Client: The target is an XRE family transcriptional regulator from Bacteroidota.

Target sequence: MESPSHLRHIGAMVKQAREYRGLSQEKLAENAALRRATIVDIELGKTNFEINTLVRIASALNFYLDVNLTPAD

Starting minibinder: EMIVREEEGNILRFAFLDREEDKLLLSMFVIDLLNGDPSEPGKLALGFERFPLMKSEEEAKEKAKEIADEFFEKYLKAREEEEELASQ

Folding the sequences together gives this model.
């Protein structure tokens, strides 16, 4: 079963942000207090993670997370 | 599919466009190191839009790039305003 597009897209964003900071998946997992397998699955868009998990990842990468909501038409 | 990837200075932006059933999903991201100091927080901005299928893939990509450009322009404007306030 294919992953939803938004999970794959967010996973790609996490990978880009991690690489932009120059961290390995192992180091990011350590900083976020997550398992390495969890980081791998998130970056591949394989898991439906909780929003708190994304916040922990952003914090571990030393980023403020800015989620934009678009009004429905 | 990644339809935009641009890096300038301390800012990287990118966007993905995919089809989900009868709609298009546009995901837009900005990674911003601000002043480039690794000891200070940067910003990760995310935005999502869904819109109807269009007559061609080229039209869909063109509309998606317009939306992504608007998202980034709004981000830059907000960033500039925050910098102005911080300098007061």
């Amino acid at each position: 079963m294919e992953s939803p597009s938004h999970l794959r897209h967010i996973g790609a964003m996490v990978k880009q942000a991690r690489e932009y900071r120059g961290l390995s998946q192992e180091k990011l997992a350590e900083n976020a207090a997550l398992r390495r397998a969890t980081i791998v699955d998130i970056e591949l868009g394989k898991t439906n993670f909780e929003i708190n998990t994304l916040v922990r990842i952003a914090s571990a990468l030393n980023f403020y997370l800015d989620v934009n909501l678009t009004p429905a038409d | 599919e990644m339809i935009v990837r641009e890096e300038e200075g301390n800012i990287l932006r990118f966007a993905f466009l995919d089809r989900e059933e009868d709609k298009l999903l546009l995901s837009m991201f900005v990674i911003d190191l601000l002043n480039g100091d690794p000891s200070e927080p940067g910003k990760l901005a995310l935005g999502f839009e869904r819109f109807p299928l269009m007559k061609s893939e080229e039209e869909a990509k063109e509309k998606a790039k317009e939306i992504a450009d608007e998202f980034f322009e709004k981000y830059l404007k907000a960033r500039e305003e925050e910098e102005e306030l911080a300098s007061q």

Consultant: The structures are computed models, so every effect on binding is a prediction rather than a measurement.

Client: The first design has Leu25→Ala, Leu33→Ala and Leu46→Gln. Binder Leu25 touches target Ser5, His6 and His9; Leu33 touches Tyr20, Arg21 and Phe63; and Leu46 touches Met13, Leu65 and Val67. Would predicted binding suffer?

Consultant: Yes, severely, and no reliable complex emerges. Shrinking two leucines and making another polar probably strips away too much hydrophobic contact, though no single substitution can be blamed. The starting design remains our reference.

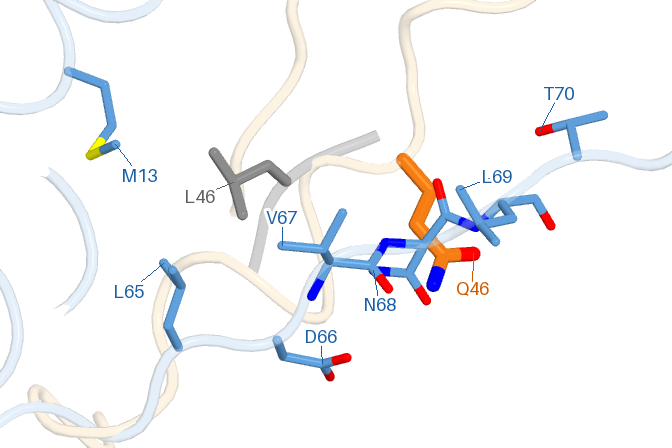
Leu46→Gln overlaid on the reference pose near target Met13, Leu65 and Val67, with the old side chain gray, the new orange and target residues blue. Throughout, dashed lines are the polar contacts of just the one model drawn; the text goes by what most predictions agree on, which may be fewer bonds.

Client: Binder Lys43, on the fourth strand, grazes target Phe63, Tyr64 and Asp66. Might Lys43→Arg be expected to bind more poorly?

Consultant: No, binding should be similar, so the reference stands. Arginine settles against Asp66 and preserves the positive charge, which may explain the lack of change.

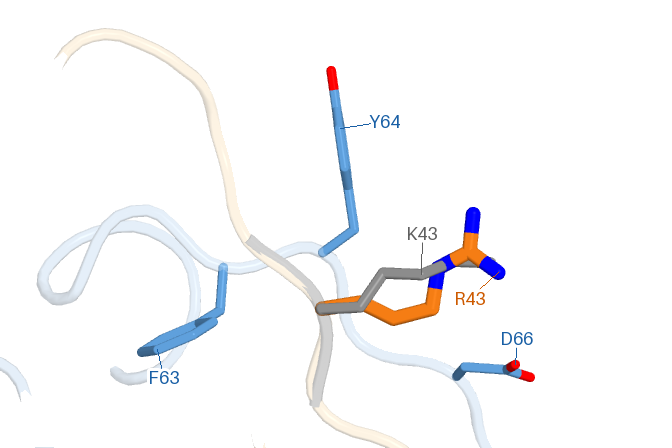
Lys43→Arg beside target Phe63, Tyr64 and Asp66.

Client: Take Pro41→Asp, Lys43→Glu and Phe71→Tyr. Loop residue Pro41 rests on target Asn62 and Tyr64, Lys43 lies near Asp66, and helix residue Phe71 meets Asn68. Do they improve binding, or are they a liability?

Consultant: They're a predicted liability. Asp41 and Tyr71 hydrogen-bond to target Tyr64 and Asn68, respectively, but other hydrogen bonds to Asn62 and Asn68 disappear. Glu43 also puts negative charge beside the target's Asp66, a plausible source of repulsion.

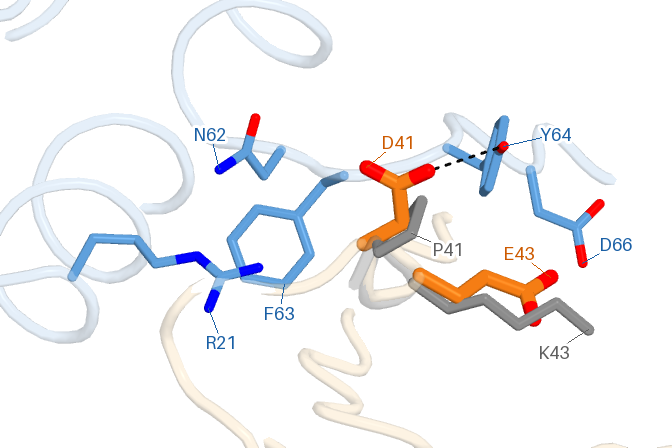
Pro41→Asp and Lys43→Glu near target Asn62, Tyr64 and Asp66.

Client: Binder Phe48, on the fourth strand, leans on target Ile10. What happens if we go with Phe48→Tyr?

Consultant: Predicted binding gets weaker. Tyrosine still reaches Ile10, but binder Glu7 loses its hydrogen bond to target Tyr20, and binder Ala45 leaves Asp66. The added hydroxyl may suit this nonpolar spot poorly, though the contacts don't establish that.

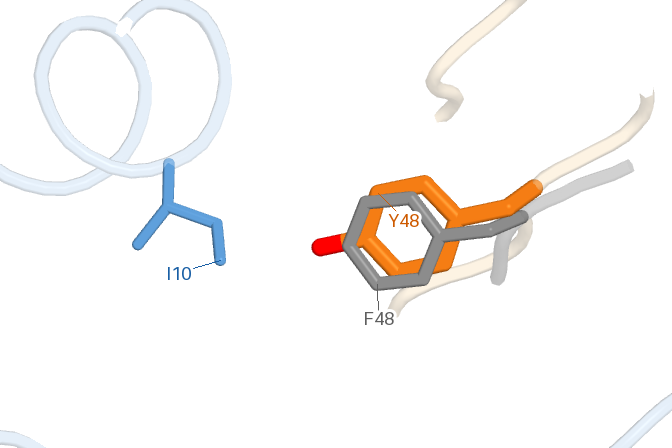
Phe48→Tyr against target Ile10.

Client: Binder Glu7 hydrogen-bonds to target Tyr20, Phe29 covers His9, Ile10 and Met13, and Ala45 touches Asp66. If I introduce Glu7→Leu, Phe29→His and Ala45→Gly, does binding go down?

Consultant: Yes, the prediction drops sharply, with no dependable binding arrangement. Histidine is more polar than the ring it replaces, and glycine can loosen a strand, so either could contribute.

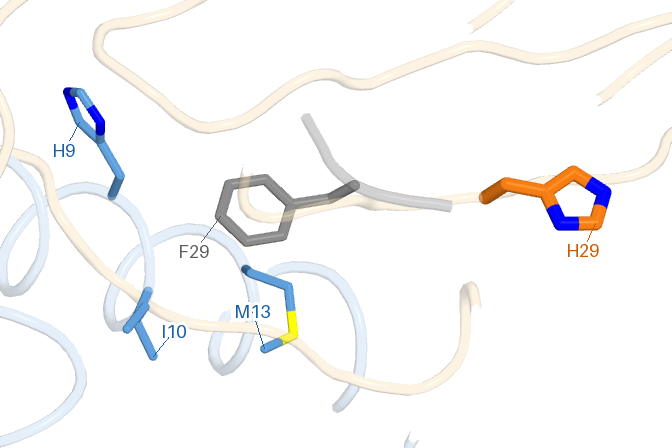
Phe29→His overlaid on the reference pose near target His9, Ile10 and Met13.

Client: Binder Leu12 touches target Tyr20, Leu46 sits against Met13, Leu65 and Val67, and Glu49 brushes Thr70. With Leu12→Gln, Leu46→Tyr and Glu49→Gln, would binding suffer?

Consultant: No, it should hold steady, leaving the reference unchanged. Gln12 still meets Tyr20, and Gln49 stays peripheral. Tyr46 packs against target Ile10 instead, a contact binder Phe48 gives up. Its backbone keeps the hydrogen bonds to target Asp66 and Asn68, and that strand pairing may be why the swap is tolerated.

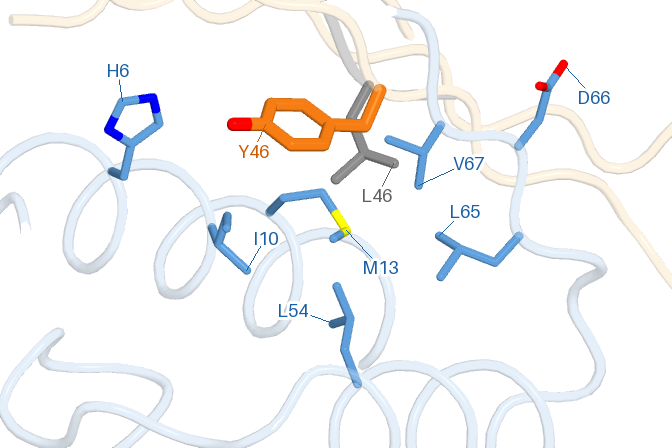
Leu46→Tyr among target Ile10, Met13, Leu65 and Val67.

Client: Consider Phe16→Tyr, Leu25→Phe and Glu40→Asp. Binder Phe16 contacts target His9 and Ala12, Leu25 contacts Ser5, His6 and His9, and Glu40's backbone bonds to Asn62. Might this design bind more poorly?

Consultant: Yes, far poorer binding is expected, and the model finds no convincing placement. Two enlarged side chains may crowd the target helix around His9, but that is only an inference.

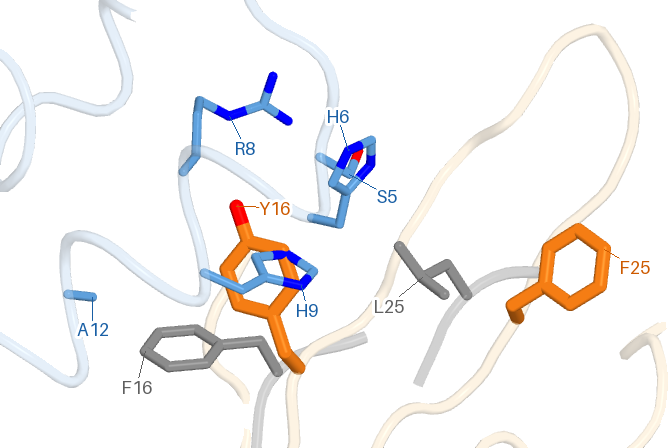
Phe16→Tyr and Leu25→Phe overlaid on the reference pose near target Ser5, His6, His9 and Ala12.

Client: Binder Ile31 touches target Gln16, Ala17, Tyr20 and Phe63. Leu33 shares the last two, and Leu46 meets Met13, Leu65 and Val67. Are Ile31→Lys, Leu33→Phe and Leu46→Trp an improvement or a liability?

Consultant: A major liability in the prediction, with no trustworthy pose. Lysine brings charge into a largely hydrophobic patch, and the larger rings may not fit. Bulk at binder position 46 is an uncertain explanation, since tyrosine is tolerated there.

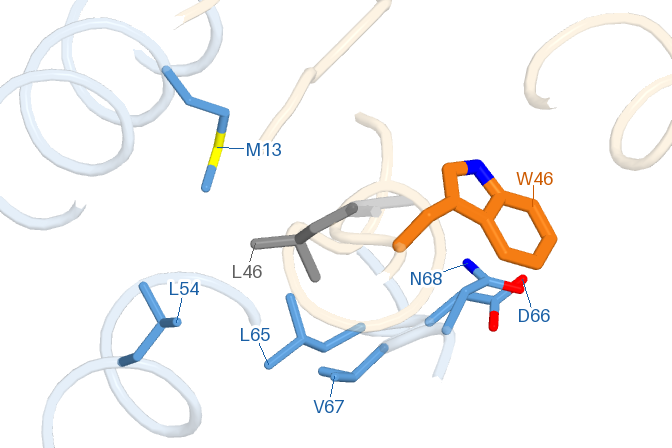
Leu46→Trp overlaid on the reference pose near target Met13, Leu65 and Val67.

Client: Binder Ala45, on the fourth strand, rests against target Asp66. What happens with Ala45→Ser?

Consultant: Predicted binding improves, and this becomes the reference. Serine keeps that contact and hydrogen-bonds to target Asp66 and Asn68. A small hydroxyl seems well matched to these polar neighbors, outweighing binder Leu46's lost contact with target Leu65.

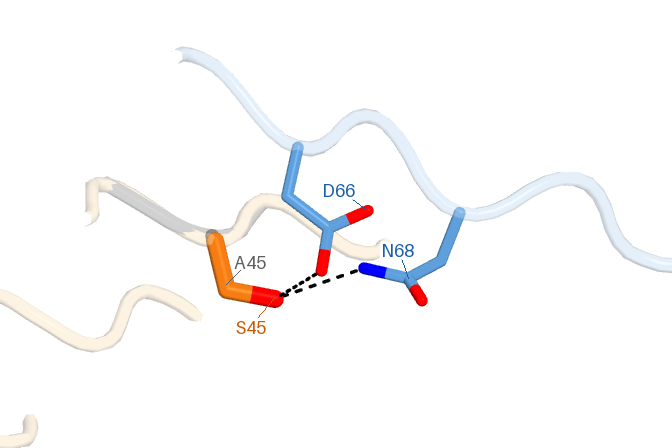
Ala45→Ser beside target Asp66 and Asn68.

Client: Binder Leu12, on the second strand, lies against target Tyr20. If I introduce Leu12→Lys, does binding go down?

Consultant: No, it's predicted to hold steady, and we keep the reference. Lysine still touches Tyr20, although binder Glu7 lets go of it. As with glutamine, the side chain's carbon stem may be enough to cover the ring.

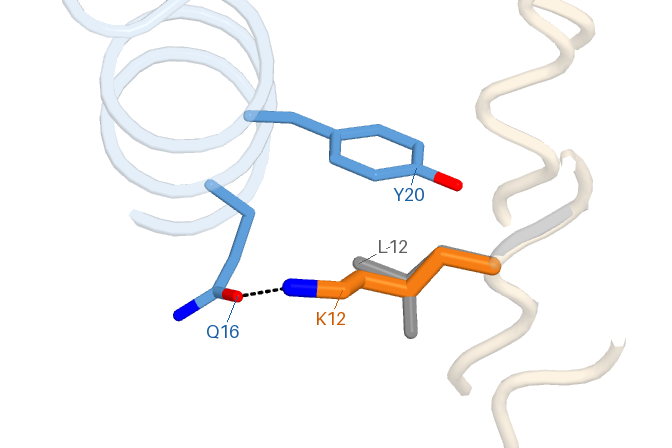
Leu12→Lys near target Gln16 and Tyr20.

Client: Binder Arg5 hydrogen-bonds to target Gln16, Phe29 spans His9, Ile10 and Met13, and Glu40's backbone bonds to Asn62. If Arg5→Tyr, Phe29→Val and Glu40→Gln were made, would binding suffer?

Consultant: Yes, the model says it would. Gln40 keeps the backbone bond, but Tyr5 only skims Gln16, and Val29 retains just Met13. The lost hydrogen bond and thinner coverage of the target helix are both plausible causes.

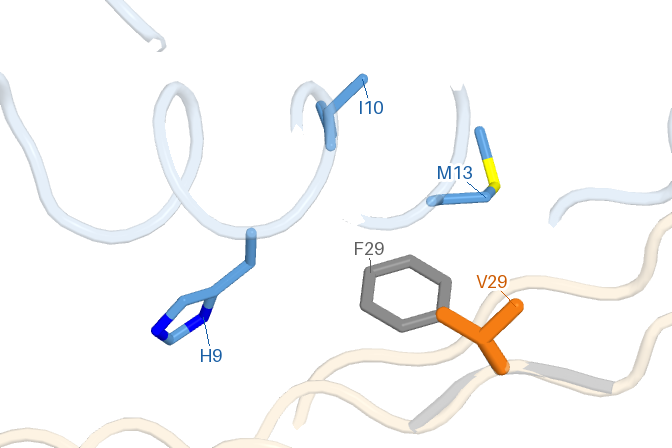
Phe29→Val facing target His9, Ile10 and Met13.

Client: In the Ser45 reference, binder Lys43 rests on target Asp66. Might Lys43→Arg bind more poorly in this setting?

Consultant: No, binding should again be similar, so it isn't adopted. Arginine only brushes target Phe63, Tyr64 and Asp66, while binder Leu46 regains Leu65. Either positive residue appears acceptable.

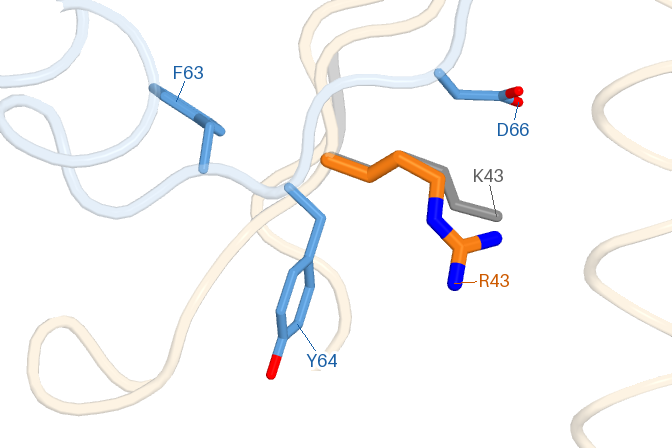
Lys43→Arg near target Phe63, Tyr64 and Asp66.

Client: Binder Arg19 grazes target Ser5, Leu44 contacts Met13, Ala17 and Phe63, and Leu46 touches Met13 while pairing with the target strand. Do Arg19→Tyr, Leu44→Trp and Leu46→Ser help or hurt?

Consultant: They hurt badly in the prediction. Tyr19 stays marginal, and Trp44 reaches further, to target Val14, Leu54, Ala58 and Leu65. But Ser46 loses the backbone bonds to Asp66 and Asn68, and binder Ser45 detaches from Asp66. Extra hydrophobic contact apparently cannot offset a partly unzipped strand pair.

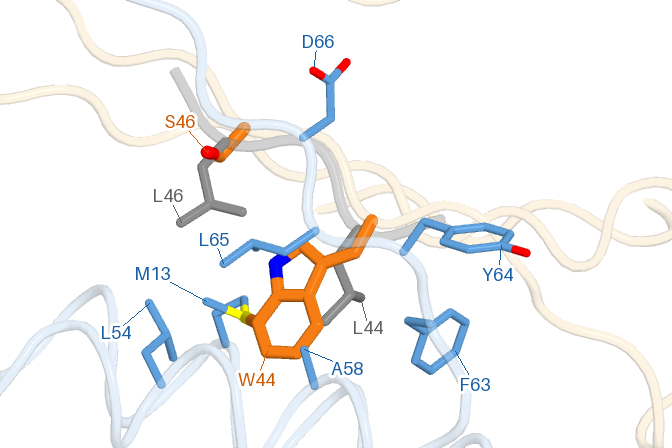
Leu44→Trp and Leu46→Ser near target Met13, Leu54, Phe63, Leu65 and Asp66.

Client: Binder Phe14 touches target Met13 and Gln16, Lys43 touches Asp66, and Glu49 skims Thr70. What happens with Phe14→Leu, Lys43→Arg and Glu49→Val?

Consultant: Modeled binding improves, and all three enter the reference. Leu14 keeps both contacts, Arg43 grazes target Phe63 and Tyr64, and Val49, a residue well suited to strands, packs against Thr70. Arginine alone is neutral, which points toward the other two without separating them.

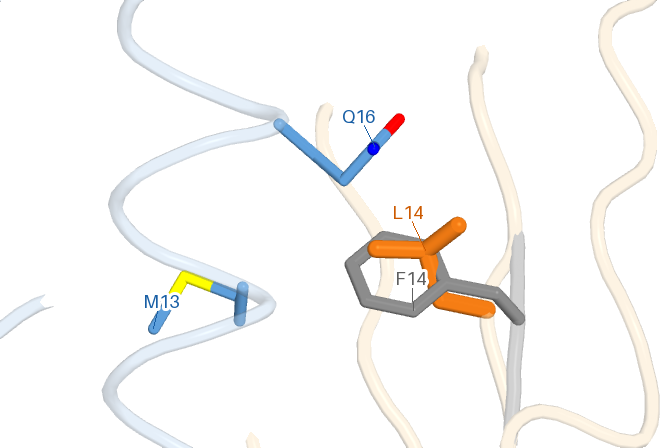
Phe14→Leu against target Met13 and Gln16.

Client: Binder Glu7 lies on target Tyr20, while helix residues Ala78 and Glu84 make no lasting contact. If I introduce Glu7→Lys, Ala78→Arg and Glu84→Ala, does binding go down?

Consultant: No, it should hold steady, so the reference stays. Lys7 keeps Tyr20, Ala84 remains clear of the target, and Arg78 forms a salt bridge with Asp66. The contacts don't explain why that bridge brings no net gain.

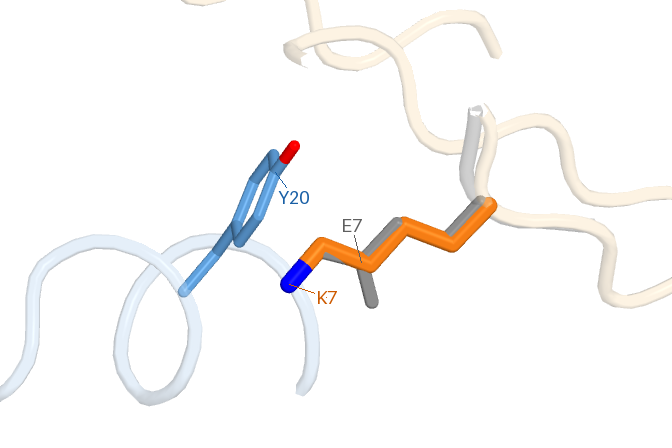
Glu7→Lys beside target Tyr20.

Client: Binder Leu25 contacts target Ser5, His6 and His9, Phe29 contacts His9, Ile10 and Met13, and Phe71 contacts Asn68. With Leu25→Ile, Phe29→Tyr and Phe71→Tyr, would binding suffer?

Consultant: Yes, the predicted loss is large. Tyr29 hydrogen-bonds to the backbone of target Ile10, and Tyr71 to Asn68. However, Ile25 retains only a faint touch on Ser5, and binder Leu14 loses Met13 and Gln16. Poorer packing along the target helix probably outweighs the new bonds.

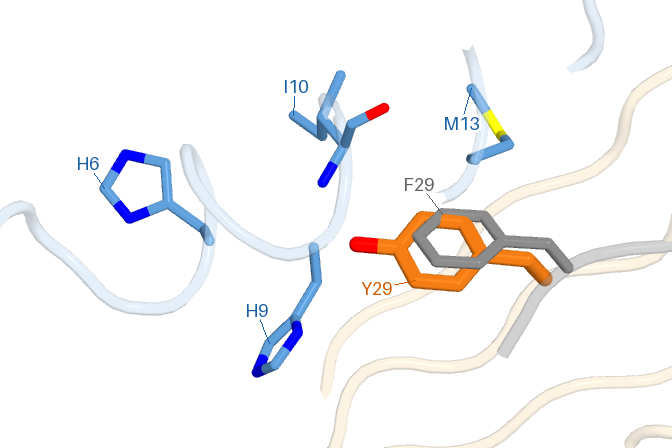
Phe29→Tyr among target His6, His9, Ile10 and Met13.

Client: Binder Glu40's backbone bonds to target Asn62, Gly47 grazes Asn68, and Ala78 has no steady contact. Might Glu40→Ser, Gly47→Ala and Ala78→Arg be expected to bind more poorly?

Consultant: No, this should bind better, and it becomes the reference. Ser40 keeps the backbone bond, Ala47 brushes target Asn68 and Thr70, and Arg78 forms its salt bridge with Asp66. Binder Glu20 also gains hydrogen bonds to target Ser5. Alanine may steady the strand, and the bridge may help, but it also appears in a neutral design, so credit stays with the combination.

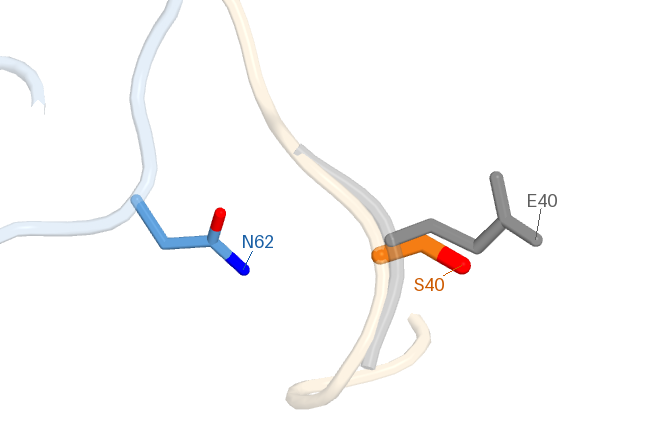
Glu40→Ser beside target Asn62.

Client: Which design is best overall?

Consultant: That last one, predicted to bind far better than the start. It carries Phe14→Leu, Glu40→Ser, Lys43→Arg, Ala45→Ser, Gly47→Ala, Glu49→Val and Ala78→Arg.

Final sequence: EMIVREEEGNILRLAFLDREEDKLLLSMFVIDLLNGDPSSPGRLSLAFVRFPLMKSEEEAKEKAKEIADEFFEKYLKRREEEEELASQ

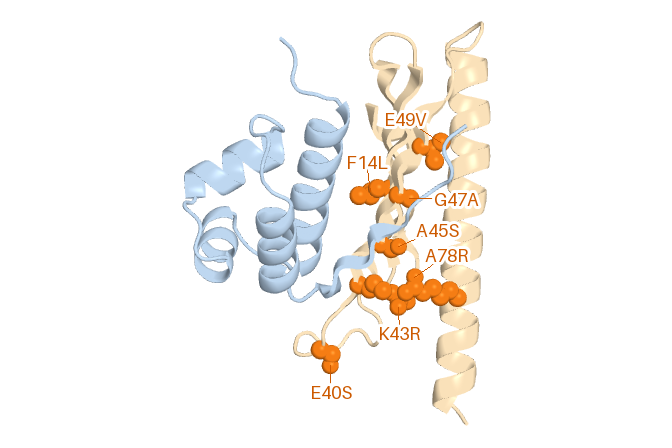
The final complex, with the target pale blue, the binder pale orange and side chains that differ from the start as orange spheres.

Client: So what does this target want from a binder?

Consultant: The predictions favor a strand that pairs, through binder Gly42, Leu44 and Leu46, with the target backbone from Asn62 to Asn68. Beside target Asp66 and Asn68, they favor a small hydrogen-bonding side chain, with Ser45 the only gain shown in isolation. Positive residues at binder positions 43 and 78 are compatible with that acidic neighborhood.

They also favor hydrophobic coverage of the target helix: binder Leu25 and Phe29 near His9, Leu14 on Met13, Phe48 on Ile10, and Ile31 and Leu33 around Tyr20 and Phe63. Binder Arg5, Asp18 and Ser27 add polar contacts to that helix, while positions 7 and 12 tolerate varied side chains.

The models argue against tyrosine at binder position 48. Less certainly, since these changes come in groups, they argue against replacing Leu25 or Phe29, putting charge at position 31 or placing an acid beside target Asp66. New contacts appear to be a poor trade when they cost helix packing or strand pairing.